# Shaping a nanobody against a Campylobacter PIN domain protein

The nanobody covered a partly helical surface of a PIN domain protein from Campylobacter, where hydrophobic side chains lay among charged ones, many of them acidic.

Target sequence: MNRVFLDTNSLIDILIDENNSKEYDKIRGSADNIKNSRVVIEEYLEQGYTLVVNTTSITNTTYFLQDRQKIATDIVIDKISMIEEDEDLFLVVLETKQIRQKAREYARENDADYEDALQYFCAKESGCDTIITNDKNFPKLDIRLTRTNKNLENYYPNTIK

Starting nanobody: DVQLVESGGGLVQPGGSLRLSCAASGDKFIRYTMGWYRQAPGKQRELVATISIFGLTKYADSVKGRFTISRDNAKNTVYLQMNSLRPEDTAVYYCNAYRVSKNRPLLDYWGQGTLVTVSS

In silico complex, binder last:
């Protein structure tokens, strides 16, 4: 079963109302970047991938949509319910004590961002073959990184060449 | 299950406009890709437009620039704004809702259709 992990920004990209997202456009650069994220993610779905997210990303996305974007509560809850309940499309990964410990060790040893490390280990423990992220500093290890920003290069682990 | 009810069809002159609506009830509207299809007499049903769960739109080449699909998740409704109508747009228009499923029976639902006639 093919699994692709979405980082927090990629999850926001598929849930935000792009027509009313001027603040988000400043962060993401343009509505074209949001649209390209959606195109890329839909291509994975069409290939039979499950979209994988961690629980912290759901909470952060909920806050962003409800409190920063001022999207109506019922609409935000419907979006989150789709992610948490639609097992045909989504898998939610819990940040277990073991995942958190691996993330802390990696972050300390590599001077890396803890949330990036957390998401990497969530992706690894759930068997993702790909992570969708535009973060240049996201761990480049044994999992492919797919970029949705056209100005960034994908990362391919050596085992793929 | 999803129930779909179309409205807004009718008789219109060439060059005119119509707005079709499709109200959905039952299962959660937000989980479905919504679409409009049409079937003219003696022809196969053809895709007109879709709007995905992520808001991406696709259009048949014959309607690009003239038709706009949109969805209102608060009202559980999908719309088709049809401008610059031509006699060849005459057809029964059907609303469709479907989910992509990794186990490959697609779950899809259809409305009963609304007739659009473009004639002088």
């Amino acid at each position: 079963m093919n699994r692709v992990f979405l980082d927090t920004n990629s999850l926001i990209d598929i849930l935000i109302d792009e027509n009313n997202s001027k603040e988000y456009d400043k962060i993401r650069g343009s509505a074209d970047n949001i649209k390209n994220s959606r195109v890329v993610i839909e291509e994975y779905l069409e290939q039979g991938y499950t979209l994988v997210v961690n629980t912290t990303s759901i909470t952060n996305t909920t806050y962003f949509l409800q409190d920063r974007q001022k999207i109506a509560t019922d609409i935000v809850i419907d979006k989150i319910s789709m992610i948490e309940e639609d097992e045909d499309l989504f898998l939610v990964v819990l940040e277990t004590k073991q995942i958190r410990q691996k993330a802390r060790e990696y972050a300390r040893e590599n001077d890396a961002d803890y949330e990036d490390a957390l998401q990497y280990f969530c992706a690894k423990e759930s068997g993702c073959d790909t992570i969708i992220t535009n973060d240049k500093n996201f761990p480049k290890l044994d999992i492919r990184l797919t970029r949705t920003n056209k100005n960034l290069e994908n990362y391919y682990p050596n085992t793929i060449k | 299950d999803v129930q779909l009810v179309e409205s807004g069809g009718g008789l219109v002159q060439p060059g005119g406009s119509l707005r079709l609506s499709c109200a959905a009830s039952g299962d959660k509207f937000i989980r479905y890709t919504m679409g409009w299809y049409r079937q003219a007499p003696g022809k196969q049903r053809e895709l007109v437009a879709t709007i995905s769960i992520f808001g991406l739109t696709k259009y048949a080449d014959s309607v690009k620039g003239r038709f706009t699909i949109s969805r209102d998740n608060a009202k559980n409704t999908v719309y088709l704004q049809m401008n610059s109508l031509r006699p060849e747009d005459t057809a029964v228009y059907y609303c469709n809702a479907y989910r992509v499923s990794k186990n490959r029976p697609l779950l899809d639902y259809w409305g009963q259709g609304t007739l659009v006639t473009v004639s002088s």

All structures and binding effects here were model predictions, and experiments might show something different. Numbering runs sequentially along each chain, without an antibody scheme.

At the start, binder CDR2 lay against the target helix carrying R38 and E42. CDR1 met target D78, K79 and M82, while CDR3 reached target T50, D86 and D88. This nanobody was the first working design.

## Design 1: I30S/T33Q/I53V

The I30S/T33Q/I53V mutant was predicted to bind far less avidly than the working design and was dropped. Binder I30 had rested against target D78 and K79, whereas T33 and I53 had made little or no contact. Serine may have offered too little nonpolar surface, but the mutant could not be placed reliably, and no mutation could be singled out.

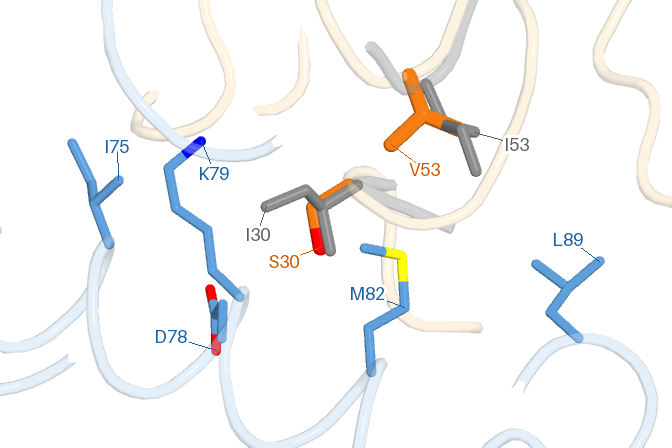
I30S and I53V overlaid on the earlier pose near target D78, K79 and M82, with old side chains gray, new ones orange and target residues blue. These views use one predicted model apiece and draw its polar contacts as dashes; the description keeps to bonds found in a majority of the models.

## Design 2: F54S

Owing to F54S, the modelled complex weakened greatly, so F54 stayed. This CDR2 ring had nestled among target I14, R38, I41, E42 and L45. The mutant had no dependable placement, probably because a small polar serine could not fill that hydrophobic space.

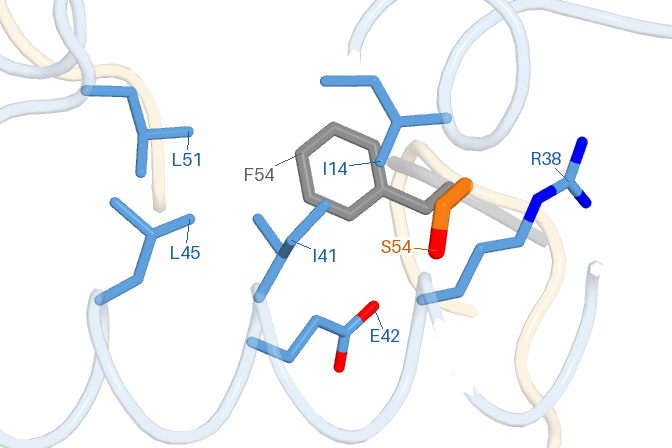
F54S overlaid on the earlier pose among target I14, R38, I41, E42 and L45.

## Design 3: S52D

The interaction made by the S52D variant lost much of its predicted strength, and the mutation was discarded. Binder S52 in CDR2 had hydrogen-bonded to target E42. The new geometry was uncertain, but aspartate plausibly replaced that bond with repulsion between negative charges.

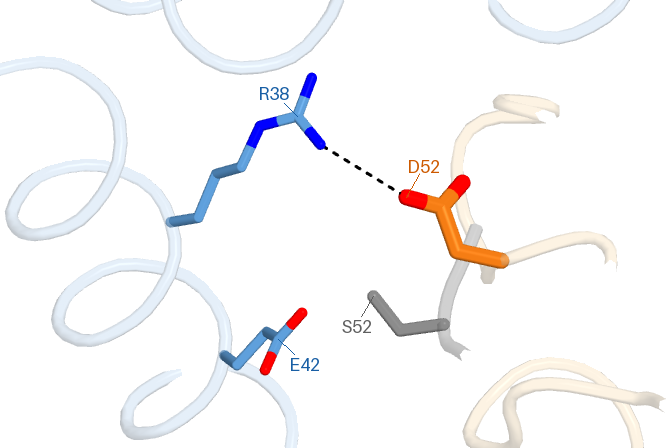
S52D beside target R38 and E42.

## Design 4: F54Q/L56V/N103F

The F54Q/L56V/N103F mutant was expected to bind far less avidly and was set aside. It lost the binder's F54 ring and shortened L56, which had lain against target R38, V39 and E42. Binder N103 had only grazed target D88. No clear binding arrangement emerged, and lost CDR2 packing was a likely cause.

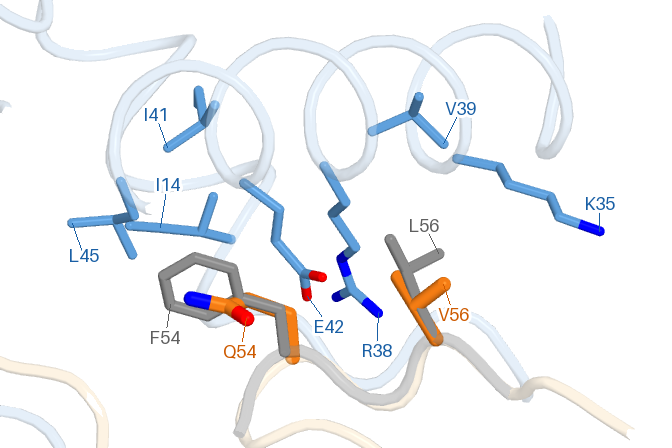
F54Q and L56V overlaid on the earlier pose near target I14, R38, V39 and E42.

## Design 5: R31H/F54I/L56W

With R31H/F54I/L56W, the computed complex weakened sharply, leaving the working design unchanged. Binder R31 had contacted target M82. Both CDR2 replacements remained hydrophobic, hinting that shape mattered too, although the combined mutations and an unreliable pose left this open.

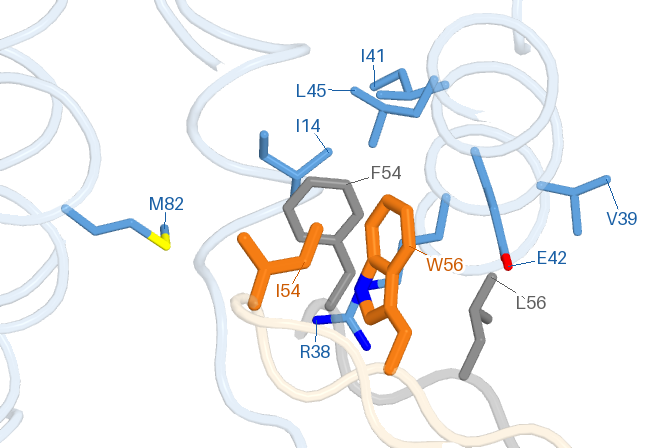
L56W and F54I near target I14, R38, V39 and L45.

## Design 6: I30G/S52N/I53T

The I30G/S52N/I53T variant lost considerable predicted strength and was not kept. Glycine removed the binder side chain that had met target D78 and K79, asparagine altered the hydrogen-bond partner of target E42, and threonine made position 53 more polar. The new contacts could not be established.

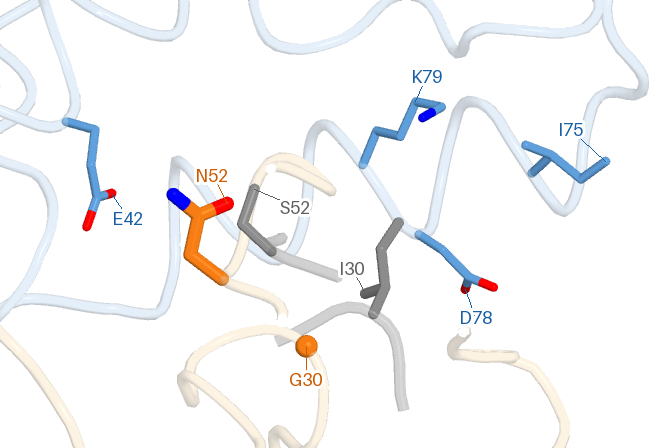
S52N and I30G with target E42, D78 and K79.

## Design 7: S101K

The S101K mutant was predicted to bind more avidly and became the working design. In CDR3, serine had only brushed target D88. The longer lysine lay against target G48 and L89 and hydrogen-bonded to T50 and the D88 backbone, so its reach probably helped.

Elsewhere, binder I30, R31 and V100 gained contact with target M82, D86 and L45, respectively, while binder K58 lost its salt bridge to target E46.

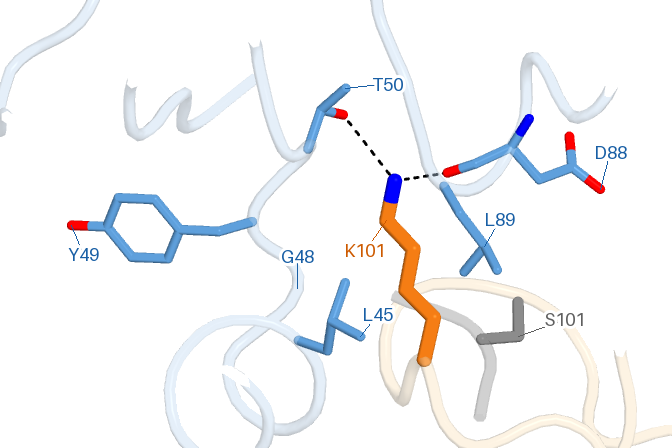
S101K near target G48, T50, D88 and L89, with the old binder overlaid on the new pose.

## Design 8: R31H/L56K/R104L

Owing to R31H/L56K/R104L, the modelled complex weakened greatly, and design 7 was retained. Binder R31 had formed salt bridges with target E85 and D86, as had binder R104 with target D88. Removing those charges, or putting lysine near target R38, could have hurt, but no trustworthy pose was available to tell.

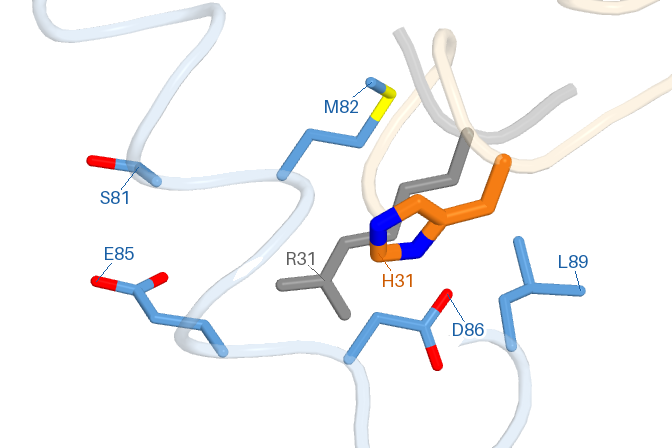
R31H beside target M82, E85 and D86.

## Design 9: I53V

The interaction made by the I53V variant lost predicted strength, so isoleucine stayed. Binder I53 had skimmed target E42, L45 and L89, whereas valine skimmed M82. Binder F54 traded packing against target E42 for L51, and binder K101 lost target L89. Isoleucine may therefore have helped position other interface residues.

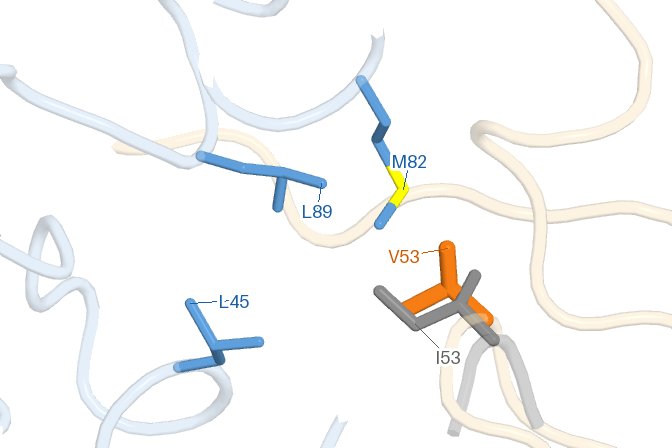
I53V with target L45, M82 and L89.

## Design 10: R31K/F54I/L56F

The R31K/F54I/L56F mutant was expected to bind far less avidly and was dropped. Lysine preserved the charge that had paired with target E85 and D86, which cast suspicion on the reshaped CDR2 side chains. Without a settled pose, this remained an inference.

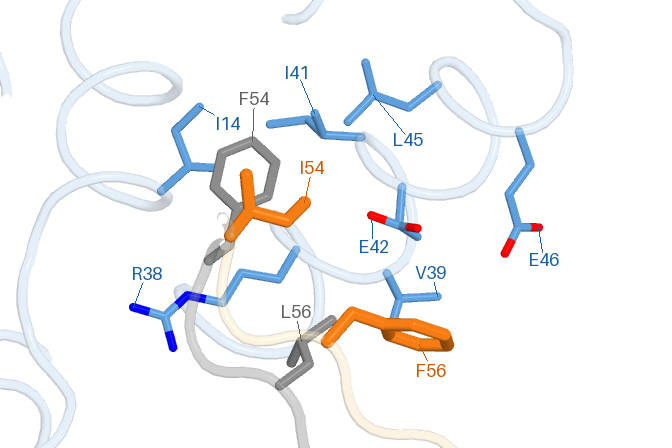
F54I and L56F near target I14, R38, V39 and E42.

## Design 11: I30Y/Y98R/K102S

With I30Y/Y98R/K102S, the computed complex strengthened, and all three mutations were carried forward. Binder I30 had touched target D78, K79 and M82. Tyrosine instead lay against M82, D86 and L89 and hydrogen-bonded to D86, its ring and hydroxyl apparently suiting this mixed patch.

Binder position 98 still had no steady partner, and K102S gave up contact with target E46. Among other shifts, binder F54 lost target I41 but gained a backbone hydrogen bond with E42. The tyrosine's own contribution was not isolated.

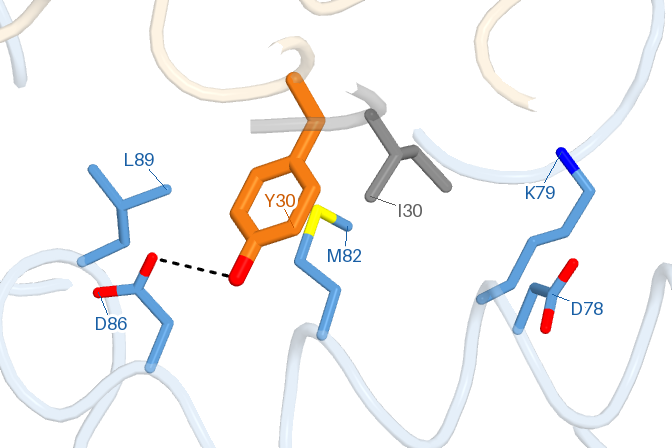
I30Y among target D78, K79, M82, D86 and L89.

## Design 12: K101D/P105I/L106I

The K101D/P105I/L106I variant gained predicted strength and became the working design. Binder K101 had contacted target L45, G48, Y49, T50 and D88, yet aspartate merely grazed G48 and D88. Positions 105 and 106 made no lasting target contact before or after.

The gains appeared elsewhere: binder R98 formed a salt bridge with target E46, and binder I53 and R31 met target L45 and L89, respectively. CDR3 may have rearranged, since the mutated residues' own contacts did not explain the result.

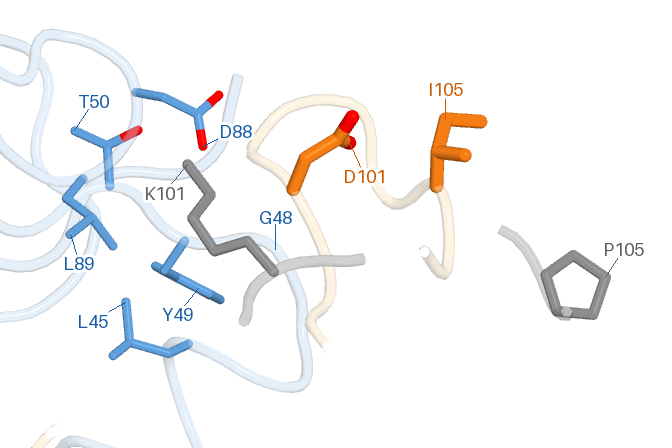
K101D and P105I with target G48, Y49, T50 and D88.

## Design 13: F54L/R98N/V100Y

The F54L/R98N/V100Y mutant was predicted to bind far less avidly and was discarded. Leucine kept much of the F54 contact pattern but met target I41 in place of L45. Asparagine lost the salt bridge to target E46, while tyrosine touched E46 as valine had. Target D88 lost its bonds to binder R99 and S102 and paired with R31 instead. Both poorer hydrophobic filling and lost charge pairing may have contributed.

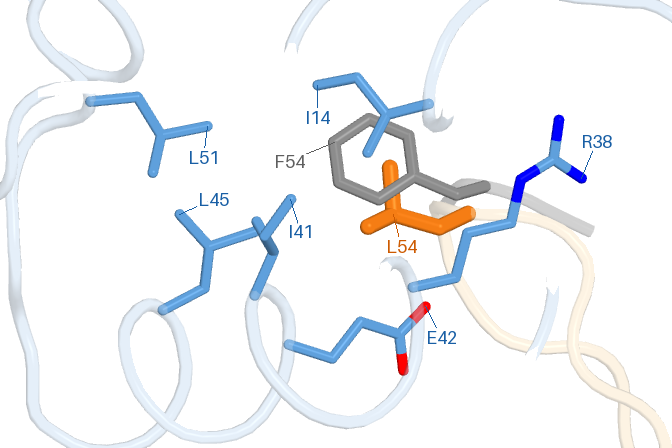
F54L among target I14, R38, I41, E42 and L45.

## Design 14: K28V

Owing to K28V, the modelled complex weakened, so lysine stayed. Binder K28 in CDR1 had only fleeting contact with target E85 and D86, and valine had no steady partner. Longer-range attraction to these acids may have made the positive charge useful.

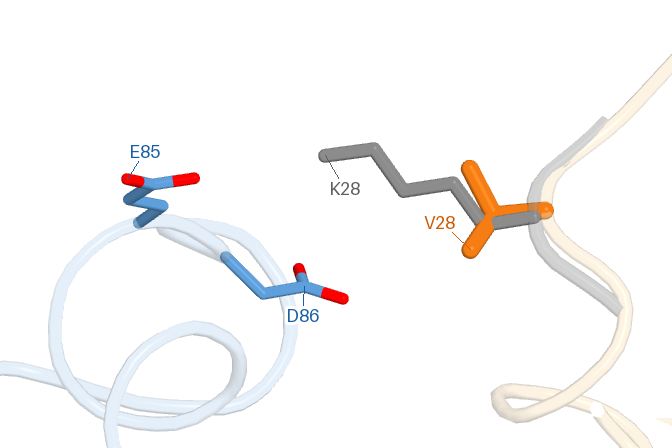
K28V near target E85 and D86.

## Design 15: Y30S/D101N/S102P

The interaction made by the Y30S/D101N/S102P variant lost predicted strength, and design 12 was retained. Binder S30 only brushed target M82, giving up the tyrosine's contacts with D86 and L89, while position 101 remained peripheral. Proline touched target D88 but lacked the backbone NH and hydroxyl with which serine could bond to it. New contacts from binder K28 and R31 apparently did not compensate.

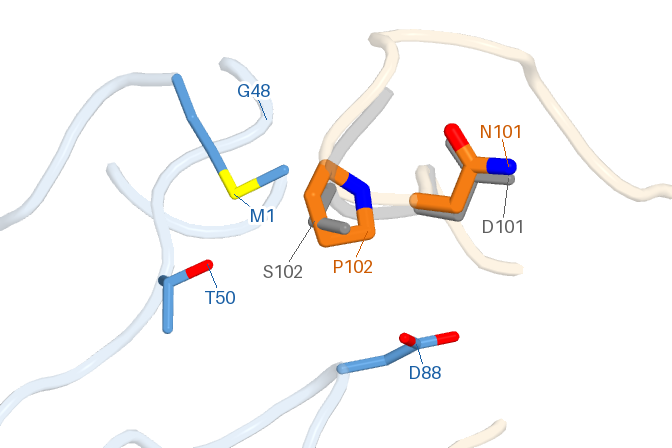
S102P and D101N near target G48, T50 and D88.

## Design 16: I53M/L56Y/R98K

The I53M/L56Y/R98K mutant was expected to bind far less avidly and was not kept. Methionine loosened the contact with target L45, and tyrosine retained target K35 and V39 but lost R38 and E42. Lysine, despite its charge, did not maintain the salt bridge to target E46. Binder K28 and R31 gained salt bridges, but Y30 and F54 lost contacts, suggesting a wider disturbance.

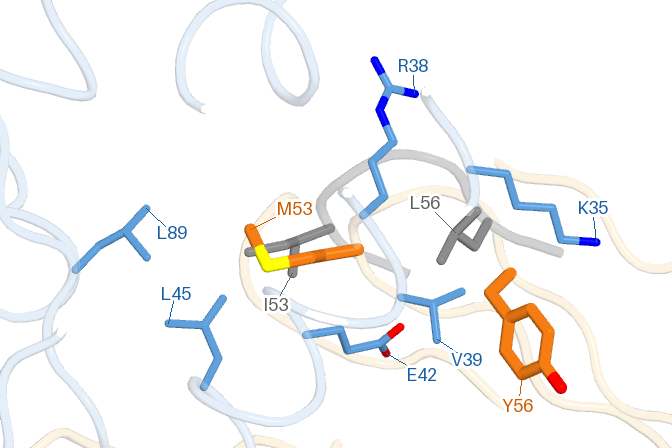
L56Y and I53M with target K35, R38, V39, E42 and L45.

## The final design

Design 12 was the best overall, with far stronger predicted binding than the start and a confidently modelled interface. It carried I30Y/Y98R/S101D/K102S/P105I/L106I.

Final sequence: DVQLVESGGGLVQPGGSLRLSCAASGDKFYRYTMGWYRQAPGKQRELVATISIFGLTKYADSVKGRFTISRDNAKNTVYLQMNSLRPEDTAVYYCNARRVDSNRIILDYWGQGTLVTVSS

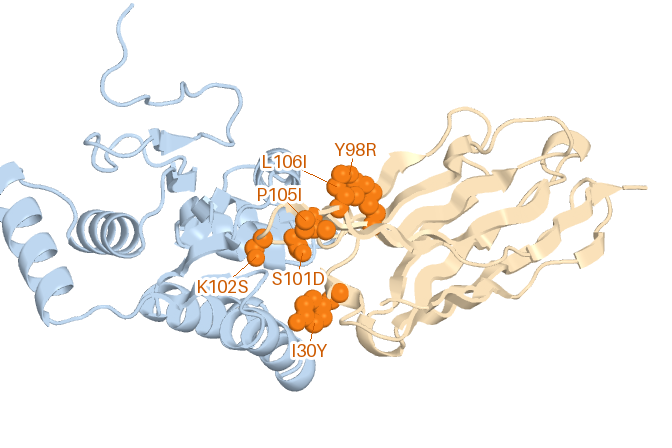
The whole final complex, with the target pale blue, the binder pale orange and side chains that differ from the start as orange spheres.

## What this target wanted from a binder

The predictions favored the original CDR2: a small hydrogen-bond donor, S52, for target E42; aromatic F54 against target I14, R38 and L45; and aliphatic I53 and L56 alongside. Single mutations supported the choices at 52, 53 and 54, whereas 56 changed only in combination.

Around this core, they favored designs with tyrosine at binder position 30 for target M82, D86 and L89, and arginines at 31, 98 and 99 for target D86, E46 and D88, respectively. Binder V100 added packing against target E46, S102 donated hydrogen bonds to target D88, and K28 supplied peripheral positive charge.

The predictions argued against an acid at binder position 52, a shorter side chain at 53, loss of the ring at 54 and loss of charge at 28. Less directly, they also disfavored bulky aromatics at 56 and very small residues at 30.